Engineer: The target is human Thy-1 membrane glycoprotein: QKVTSLTACLVDQSLRLDCRHENTSSSPIQYEFSLTRETKKHVLFGTVGVPEHTYRSRTNFTSKYNMKVLYLSAFTSKDEGTYTCALHHSGHSPPISSQNVTVLRDKLVKC

The starting nanobody, numbered sequentially along its chain, is: QVQLVESGGGLVQAGGSLRLSCAASGFTTDDYLMNWFRRAPGKEREFVAAIYSYNGATFYTDSVQGRFTISRDHAKNTVSLQMNSLRPEDTAVYYCAANVREDGKTKRYWGQGTRVTVSA

Folding the sequences together gives this model.
Amino acid sequence: QKVTSLTACLVDQSLRLDCRHENTSSSPIQYEFSLTRETKKHVLFGTVGVPEHTYRSRTNFTSKYNMKVLYLSAFTSKDEGTYTCALHHSGHSPPISSQNVTVLRDKLVKC
Amino acid sequence: QVQLVESGGGLVQAGGSLRLSCAASGFTTDDYLMNWFRRAPGKEREFVAAIYSYNGATFYTDSVQGRFTISRDHAKNTVSLQMNSLRPEDTAVYYCAANVREDGKTKRYWGQGTRVTVSA
Repeated sequence: QKVTSLTACLVDQSLRLDCRHENTSSSPIQYEFSLTRETKKHVLFGTVGVPEHTYRSRTNFTSKYNMKVLYLSAFTSKDEGTYTCALHHSGHSPPISSQNVTVLRDKLVKC
Repeated sequence: QVQLVESGGGLVQAGGSLRLSCAASGFTTDDYLMNWFRRAPGKEREFVAAIYSYNGATFYTDSVQGRFTISRDHAKNTVSLQMNSLRPEDTAVYYCAANVREDGKTKRYWGQGTRVTVSA
């Protein structure tokens, strides 16, 4: 099972992340969205890491058949960096698939 | 410190229901994600359901969606898994787990498990 793309766009002051993936029927998976800034990883949402306090009120999540969507509200230049969507097998295994996107406010397109 | 104790496992006929409970202690904050995993004979542990402590949002693996319900009693620090319409393939040892943010990292704690057997 693979993450096929991760894309970012801006809507009403929120960053929207679209994590598209293959959907297989045979294995349950866990997932995680994170932001890497200045080589430090910040967990945003998911079933693997525990989100940092500062993101808990700012994130909203929706899951669809082949896509996981995360909104990060009140997006500012302080949230610029490389976003990652990762899929994991159950347990503590390293991710089996991931994609990333670098987000800069000046280059972010409208959804 | 963090301790998780499951209860409620047993033998049940297909189509039946069972409610598992997980008593959790040793948390110092609401900085955790509660999970149920299961391990069927001859297989690896697999994710079943999760609930965030801070907002109560729930997540389920596809094979249990609509049949299982994870819930949390905040006052008693317990997490429950209501399992309805049970099938023989739900037979497994069910584990409660907590993902806790400690020292900027996520650490996972496991219970000892409770056995569920679903007979045809």

Analyst: Every structure and effect described here is a computed prediction, not a measurement.

Engineer: What does Y54G do in the binder's CDR2?

Analyst: It is predicted to be tolerated, and the baseline stays. Binder Tyr54 rests against target Arg56, which glycine hardly reaches. Binder Arg101 also trades its salt bridge with target Glu52 for a hydrogen bond to the backbone of target Pro51. The ring seems dispensable here.

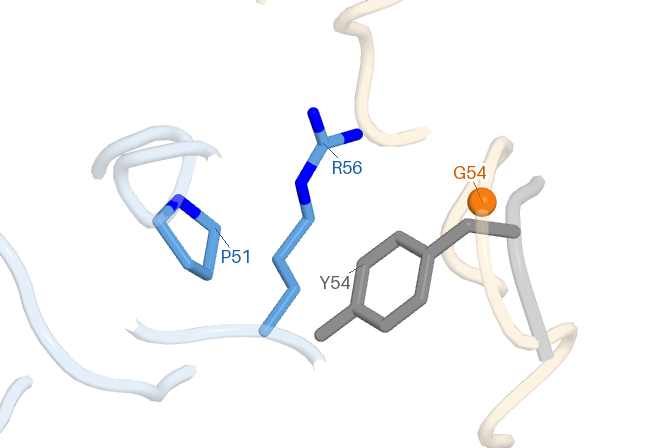
Close-up of Y54G with target Pro51 and Arg56, showing the old side chain in gray, the new residue in orange and the target in blue. Dashes in these pictures mark polar contacts in a single prediction; the text counts only contacts that most of the models share.

Engineer: What about L33I+K107Y+R108Y, across CDR1 and CDR3?

Analyst: The predicted effect is neutral, so none is kept. Binder Ile33 retains leucine's contact with target Thr47 and adds Val50, while position 107 makes no steady contact either way. Binder Tyr108 keeps arginine's hydrogen bond to the backbone of target Gly91 and also meets His92. Losses elsewhere, including binder Phe47's backbone bond to target Ser90, may offset these gains.

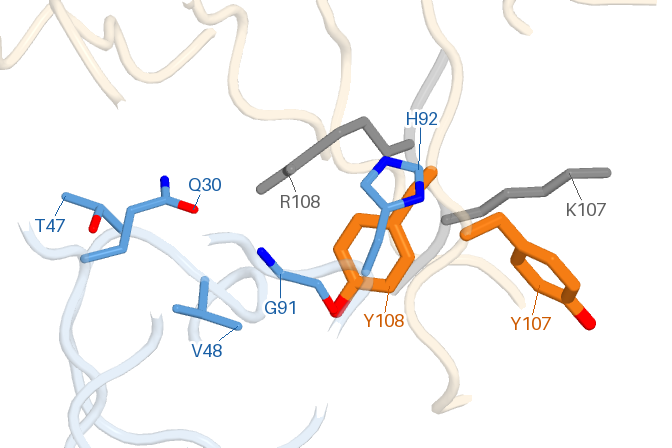
R108Y and K107Y with target Gln30, Thr47, Val48, Gly91 and His92.

Engineer: And R108I alone?

Analyst: It is predicted to impair binding and is dropped. Binder Arg108 both touches and hydrogen-bonds to target Gly91, whereas this variant has no reliable placement. Isoleucine may be too short, and its side chain cannot donate a hydrogen bond.

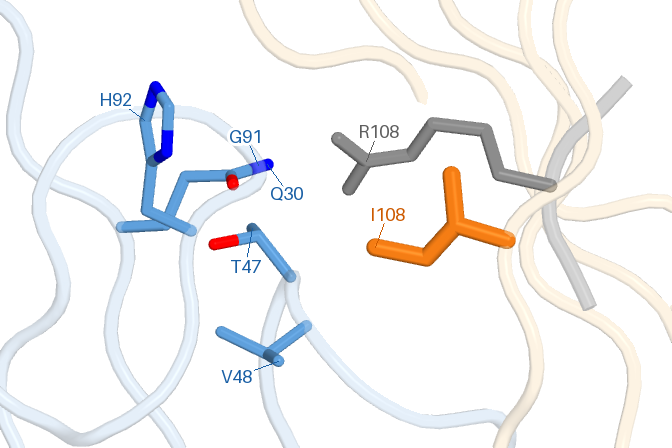
R108I with target Gln30, Thr47, Val48, Gly91 and His92.

Engineer: How does N99T fare in CDR3?

Analyst: It performs about like the baseline in silico and is not adopted. Binder Asn99 hydrogen-bonds to the backbone of target Val48, while the shorter threonine only grazes Val48 and Val50. A new bond from binder Asn35 to target Gln30 may help compensate.

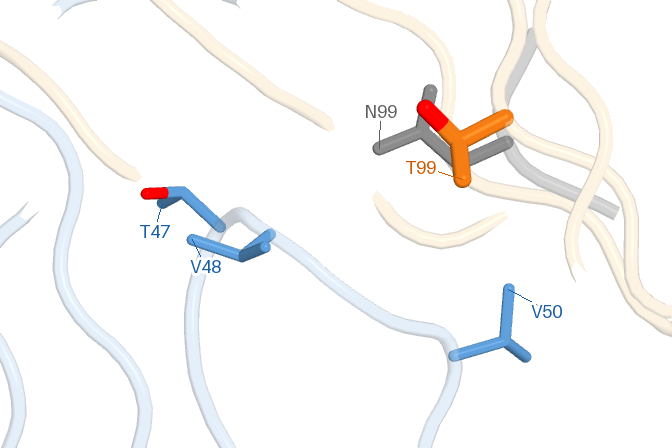
N99T with target Thr47, Val48 and Val50.

Engineer: What happens with R101W, in the same loop?

Analyst: It is predicted to be very damaging, so the baseline stands. Binder Arg101 lies against target Val50 and forms a salt bridge with Glu52. With tryptophan, no convincing pose emerges, plausibly because a rigid, neutral ring replaces a flexible, charged chain.

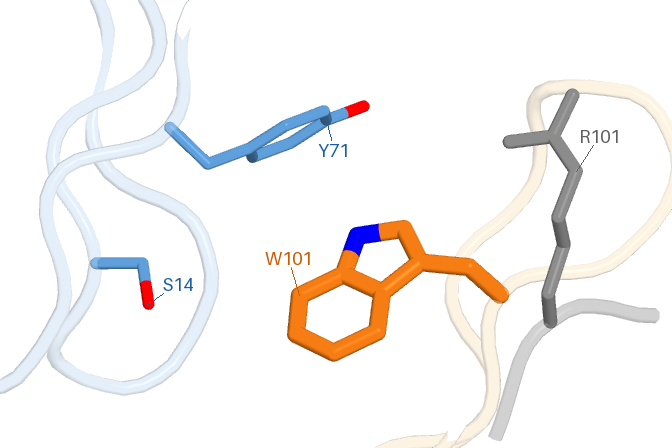
R101W with target Ser14 and Tyr71, the old binder laid onto the new pose.

Engineer: And N99L+T106W+R108L, all in CDR3?

Analyst: That variant is far less likely to bind, by the model, and is discarded. Binder Asn99, Thr106 and Arg108 hydrogen-bond to the target backbone at Val48, Val50 and Gly91, respectively. Hydrophobic replacements probably forfeit those bonds, but the pose is uncertain and no single swap can be blamed.

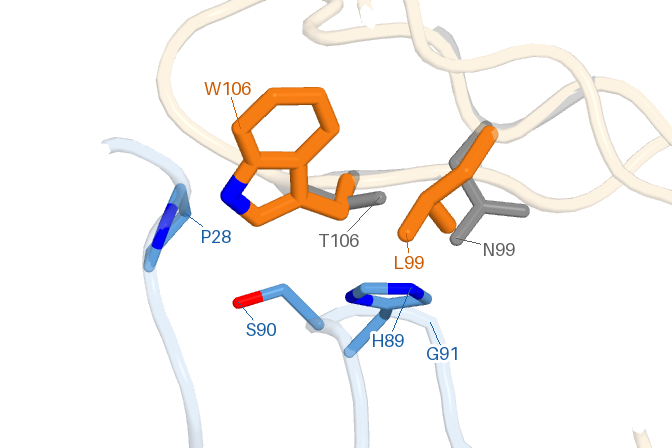
T106W and N99L with target Pro28, His89, Ser90 and Gly91, the old binder laid onto the new pose.

Engineer: What does D31H+F59L+R101Y do?

Analyst: It underperforms badly in silico and is not kept. In the baseline, binder Asp31 pairs with target Arg56, binder Arg101 with target Glu52, and binder Phe59 in CDR2 covers target Phe45 and Thr47. Removing two salt bridges and an aromatic contact together may be why the variant cannot be placed confidently.

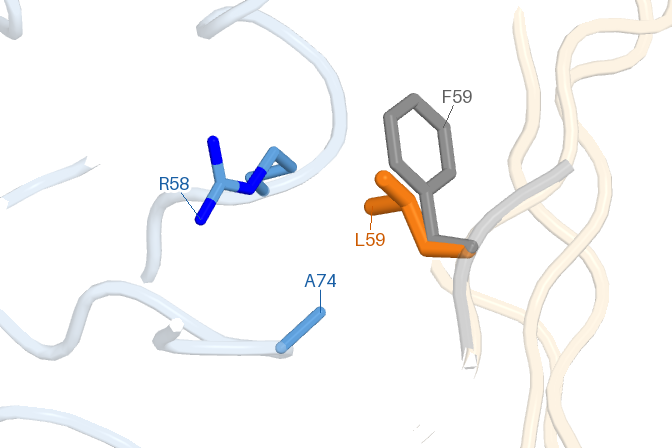
F59L with target Arg58 and Ala74, the old binder laid onto the new pose.

Engineer: How about S53A+A57R+R108Y?

Analyst: It is predicted to improve binding and becomes the baseline. In CDR2, binder Arg57 reaches target Phe45 and Phe61 and hydrogen-bonds to the latter's backbone, where alanine had no steady contact. Binder Tyr108 holds target Gly91 and adds His92, while position 53 stays off the interface. Longer reach and added ring packing could both help, but the swaps share the credit.

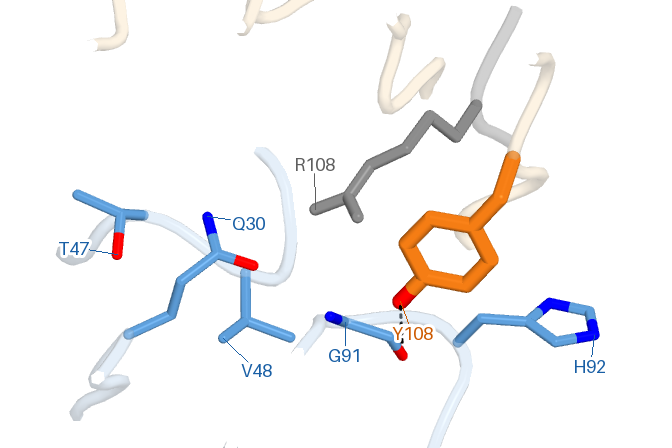
R108Y with target Gln30, Thr47, Val48, Gly91 and His92.

Engineer: What does Y54R do on that baseline?

Analyst: The predicted effect is strongly negative, so binder Tyr54 stays against target Arg56. The variant has no dependable pose. Since glycine was tolerated earlier, repulsion between two arginines is a likelier cause than loss of the ring.

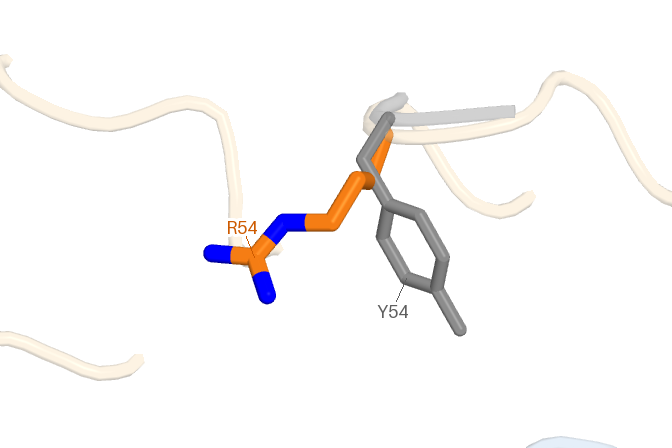
Y54R, the old binder laid onto the new pose, with no target residue drawn.

Engineer: And R101I?

Analyst: It is predicted to impair binding and is set aside. Binder Ile101 still touches target Val50 but loses arginine's packing and salt bridge with target Glu52. Hydrophobic contact apparently does only part of this position's job.

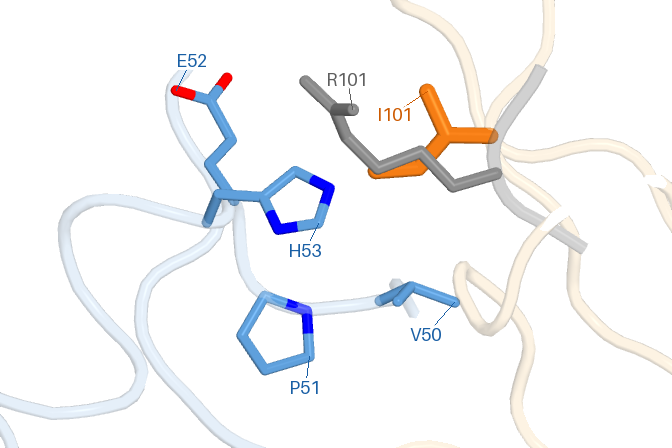
R101I with target Val50, Pro51, Glu52 and His53.

Engineer: What comes of T29S+K105E+Y108H?

Analyst: It is predicted to be tolerated, leaving the baseline unchanged. Binder positions 29 in CDR1 and 105 in CDR3 make no lasting contact before or after. Binder His108 gives up target Gly91 but touches and hydrogen-bonds to His92, so another polar ring seems acceptable. Binder Arg101's salt bridge also disappears, suggesting that this bond is not always required.

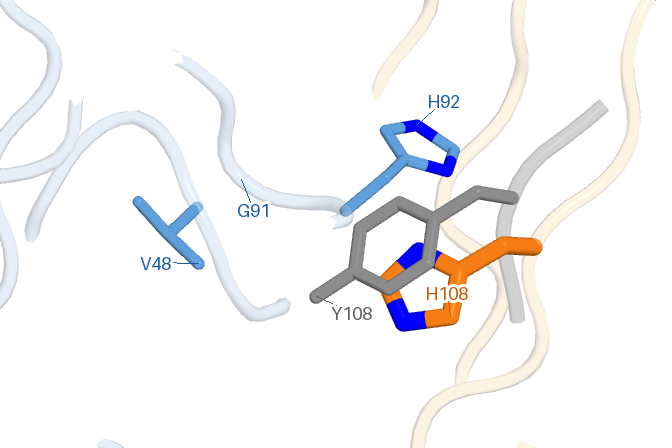
Y108H with target Val48, Gly91 and His92.

Engineer: What about Y52W in CDR2?

Analyst: It underperforms in silico, so tyrosine stays. Binder Tyr52 hydrogen-bonds to the backbone of target Gly46 and leans on Pro51. Tryptophan spreads over target Gly49, Val50 and Pro51 but loses that bond, and binder Arg57 loses its bond to target Phe61. The wider ring seems not to repay those losses.

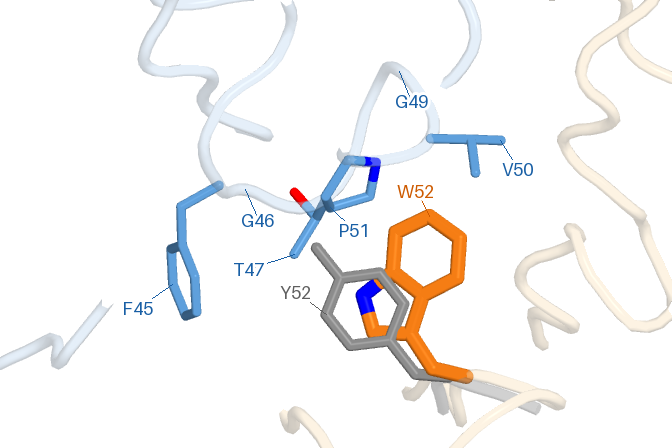
Y52W with target Phe45, Gly46, Thr47, Gly49, Val50 and Pro51.

Engineer: How does N99T fare on the current baseline?

Analyst: It is predicted to be advantageous and is carried forward. Binder Asn99's hydrogen bonds to the backbone of target Thr47 and Val48 give way to glancing contacts with target Val48, Gly49, Val50 and His92. The contacts don't explain the gain. This swap was neutral earlier, so its value appears to depend on the surrounding sequence.

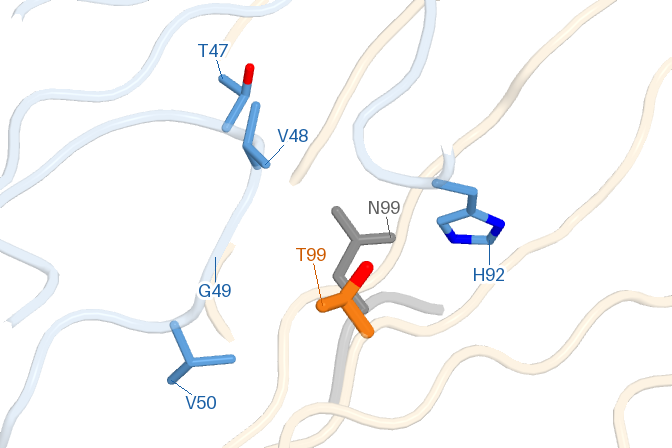
N99T with target Thr47, Val48, Gly49, Val50 and His92.

Engineer: And R57A+T99N+Y108R?

Analyst: It is much less likely to bind, by the model, and is dropped. Binder Ala57 loses target Phe45 and Phe61. Binder Asn99 regains its bond to target Val48, and binder Arg108 bonds to target Ser90 and His92 instead of Gly91. Those bonds do not rescue the variant, which supports the three baseline residues as a group.

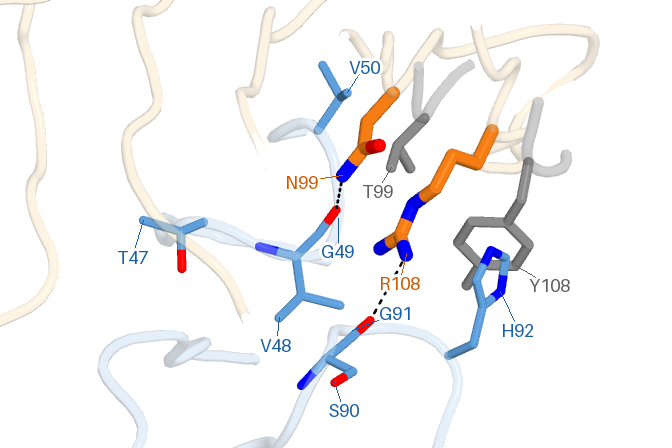
Y108R and T99N with target Thr47 through Val50 and Ser90 through His92.

Engineer: What does Y54E+R101I+Y108A do?

Analyst: It is predicted to impair binding severely, and the baseline holds. Binder Tyr54 sits against target Arg56, binder Arg101 against target Val50, and binder Tyr108 against target Gly91 and His92. Glutamate might suit target Arg56 in principle, but the accompanying swaps and an unreliable pose leave its own effect unknown.

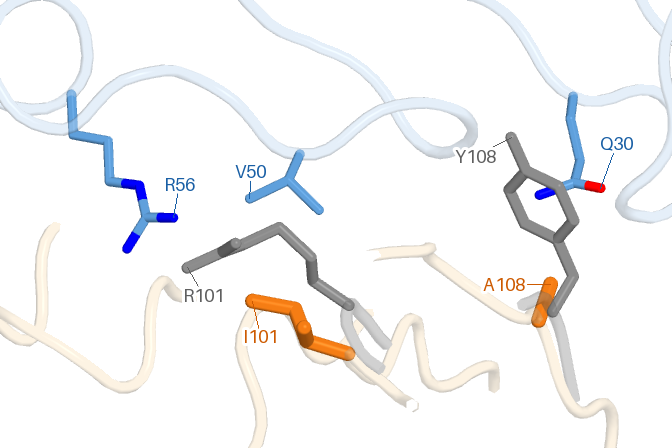
R101I and Y108A with target Gln30, Val50 and Arg56, the old binder laid onto the new pose.

Engineer: What about L33I alone?

Analyst: It outperforms in silico and becomes the baseline. Binder Leu33 touches target Thr47, whereas Ile33 meets target Val50. Branching nearer the backbone may fit that hydrophobic neighbour better, a benefit not seen in the earlier combination.

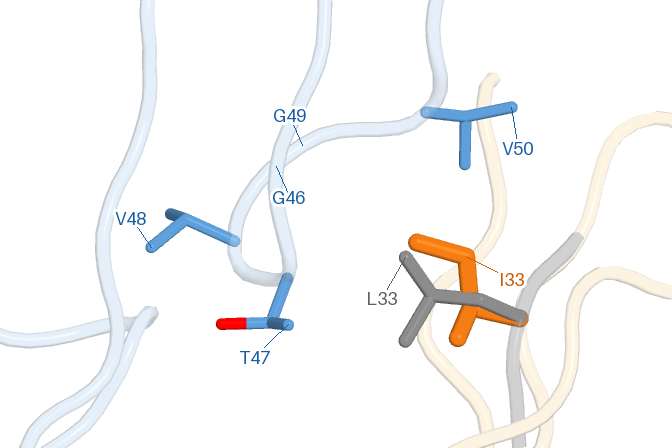
L33I with target Gly46 through Val50.

Engineer: And I33L+T99N+Y108I?

Analyst: The predicted effect is strongly negative, so nothing is kept. Binder Leu33 returns from target Val50 to Thr47, binder Asn99 bonds to target Val48 again, and binder Ile108 loses target Gly91 and His92. This undoes two favorable swaps and adds a residue that fared poorly before, so all three may contribute.

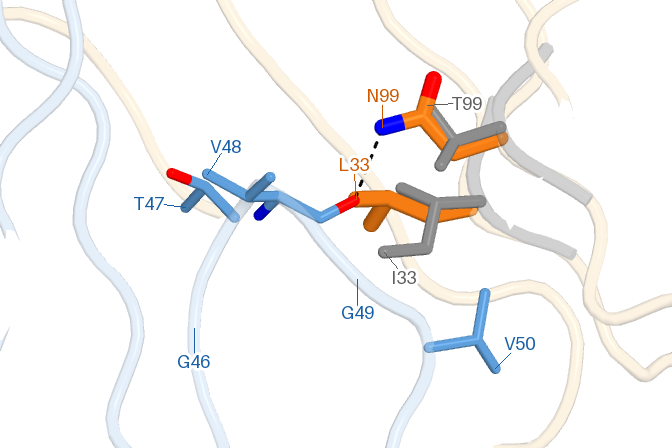
I33L and T99N with target Gly46 through Val50.

Engineer: Which design is best overall?

Analyst: The one carrying L33I+S53A+A57R+N99T+R108Y, which far outperforms the start in silico and has a confidently predicted interface: QVQLVESGGGLVQAGGSLRLSCAASGFTTDDYIMNWFRRAPGKEREFVAAIYAYNGRTFYTDSVQGRFTISRDHAKNTVSLQMNSLRPEDTAVYYCAATVREDGKTKYYWGQGTRVTVSA

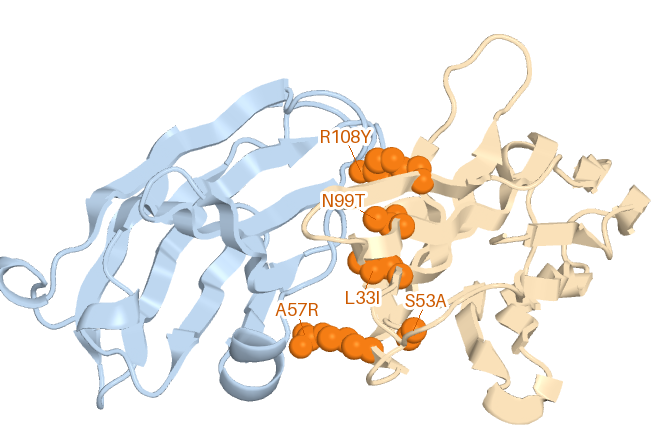
The whole final complex, with the target pale blue, the binder pale orange and side chains that differ from the start as orange spheres.

Engineer: What does this target want from a binder?

Analyst: The predictions favor close packing along target Phe45 to Pro51. On the binder, that means isoleucine at 33, a hydrogen-bonding tyrosine at 52 and, in this setting, threonine at 99. The long Arg57 and aromatic Phe59 cover target Phe45, though neither is tested alone. Binder framework residues Phe37, Glu46, Phe47 and Thr61 add contacts around target Pro28 and Gln30.

They also favor complementary charge, with binder Arg101 by target Glu52 and binder Asp30 and Asp31 by target Arg56. Binder position 108 suits a ring that can hydrogen-bond, tyrosine or perhaps histidine, beside target Gly91 and His92. In the binder, they disfavor arginine at 54, tryptophan at 52, hydrophobic or aromatic replacements at 101 and aliphatic side chains at 108.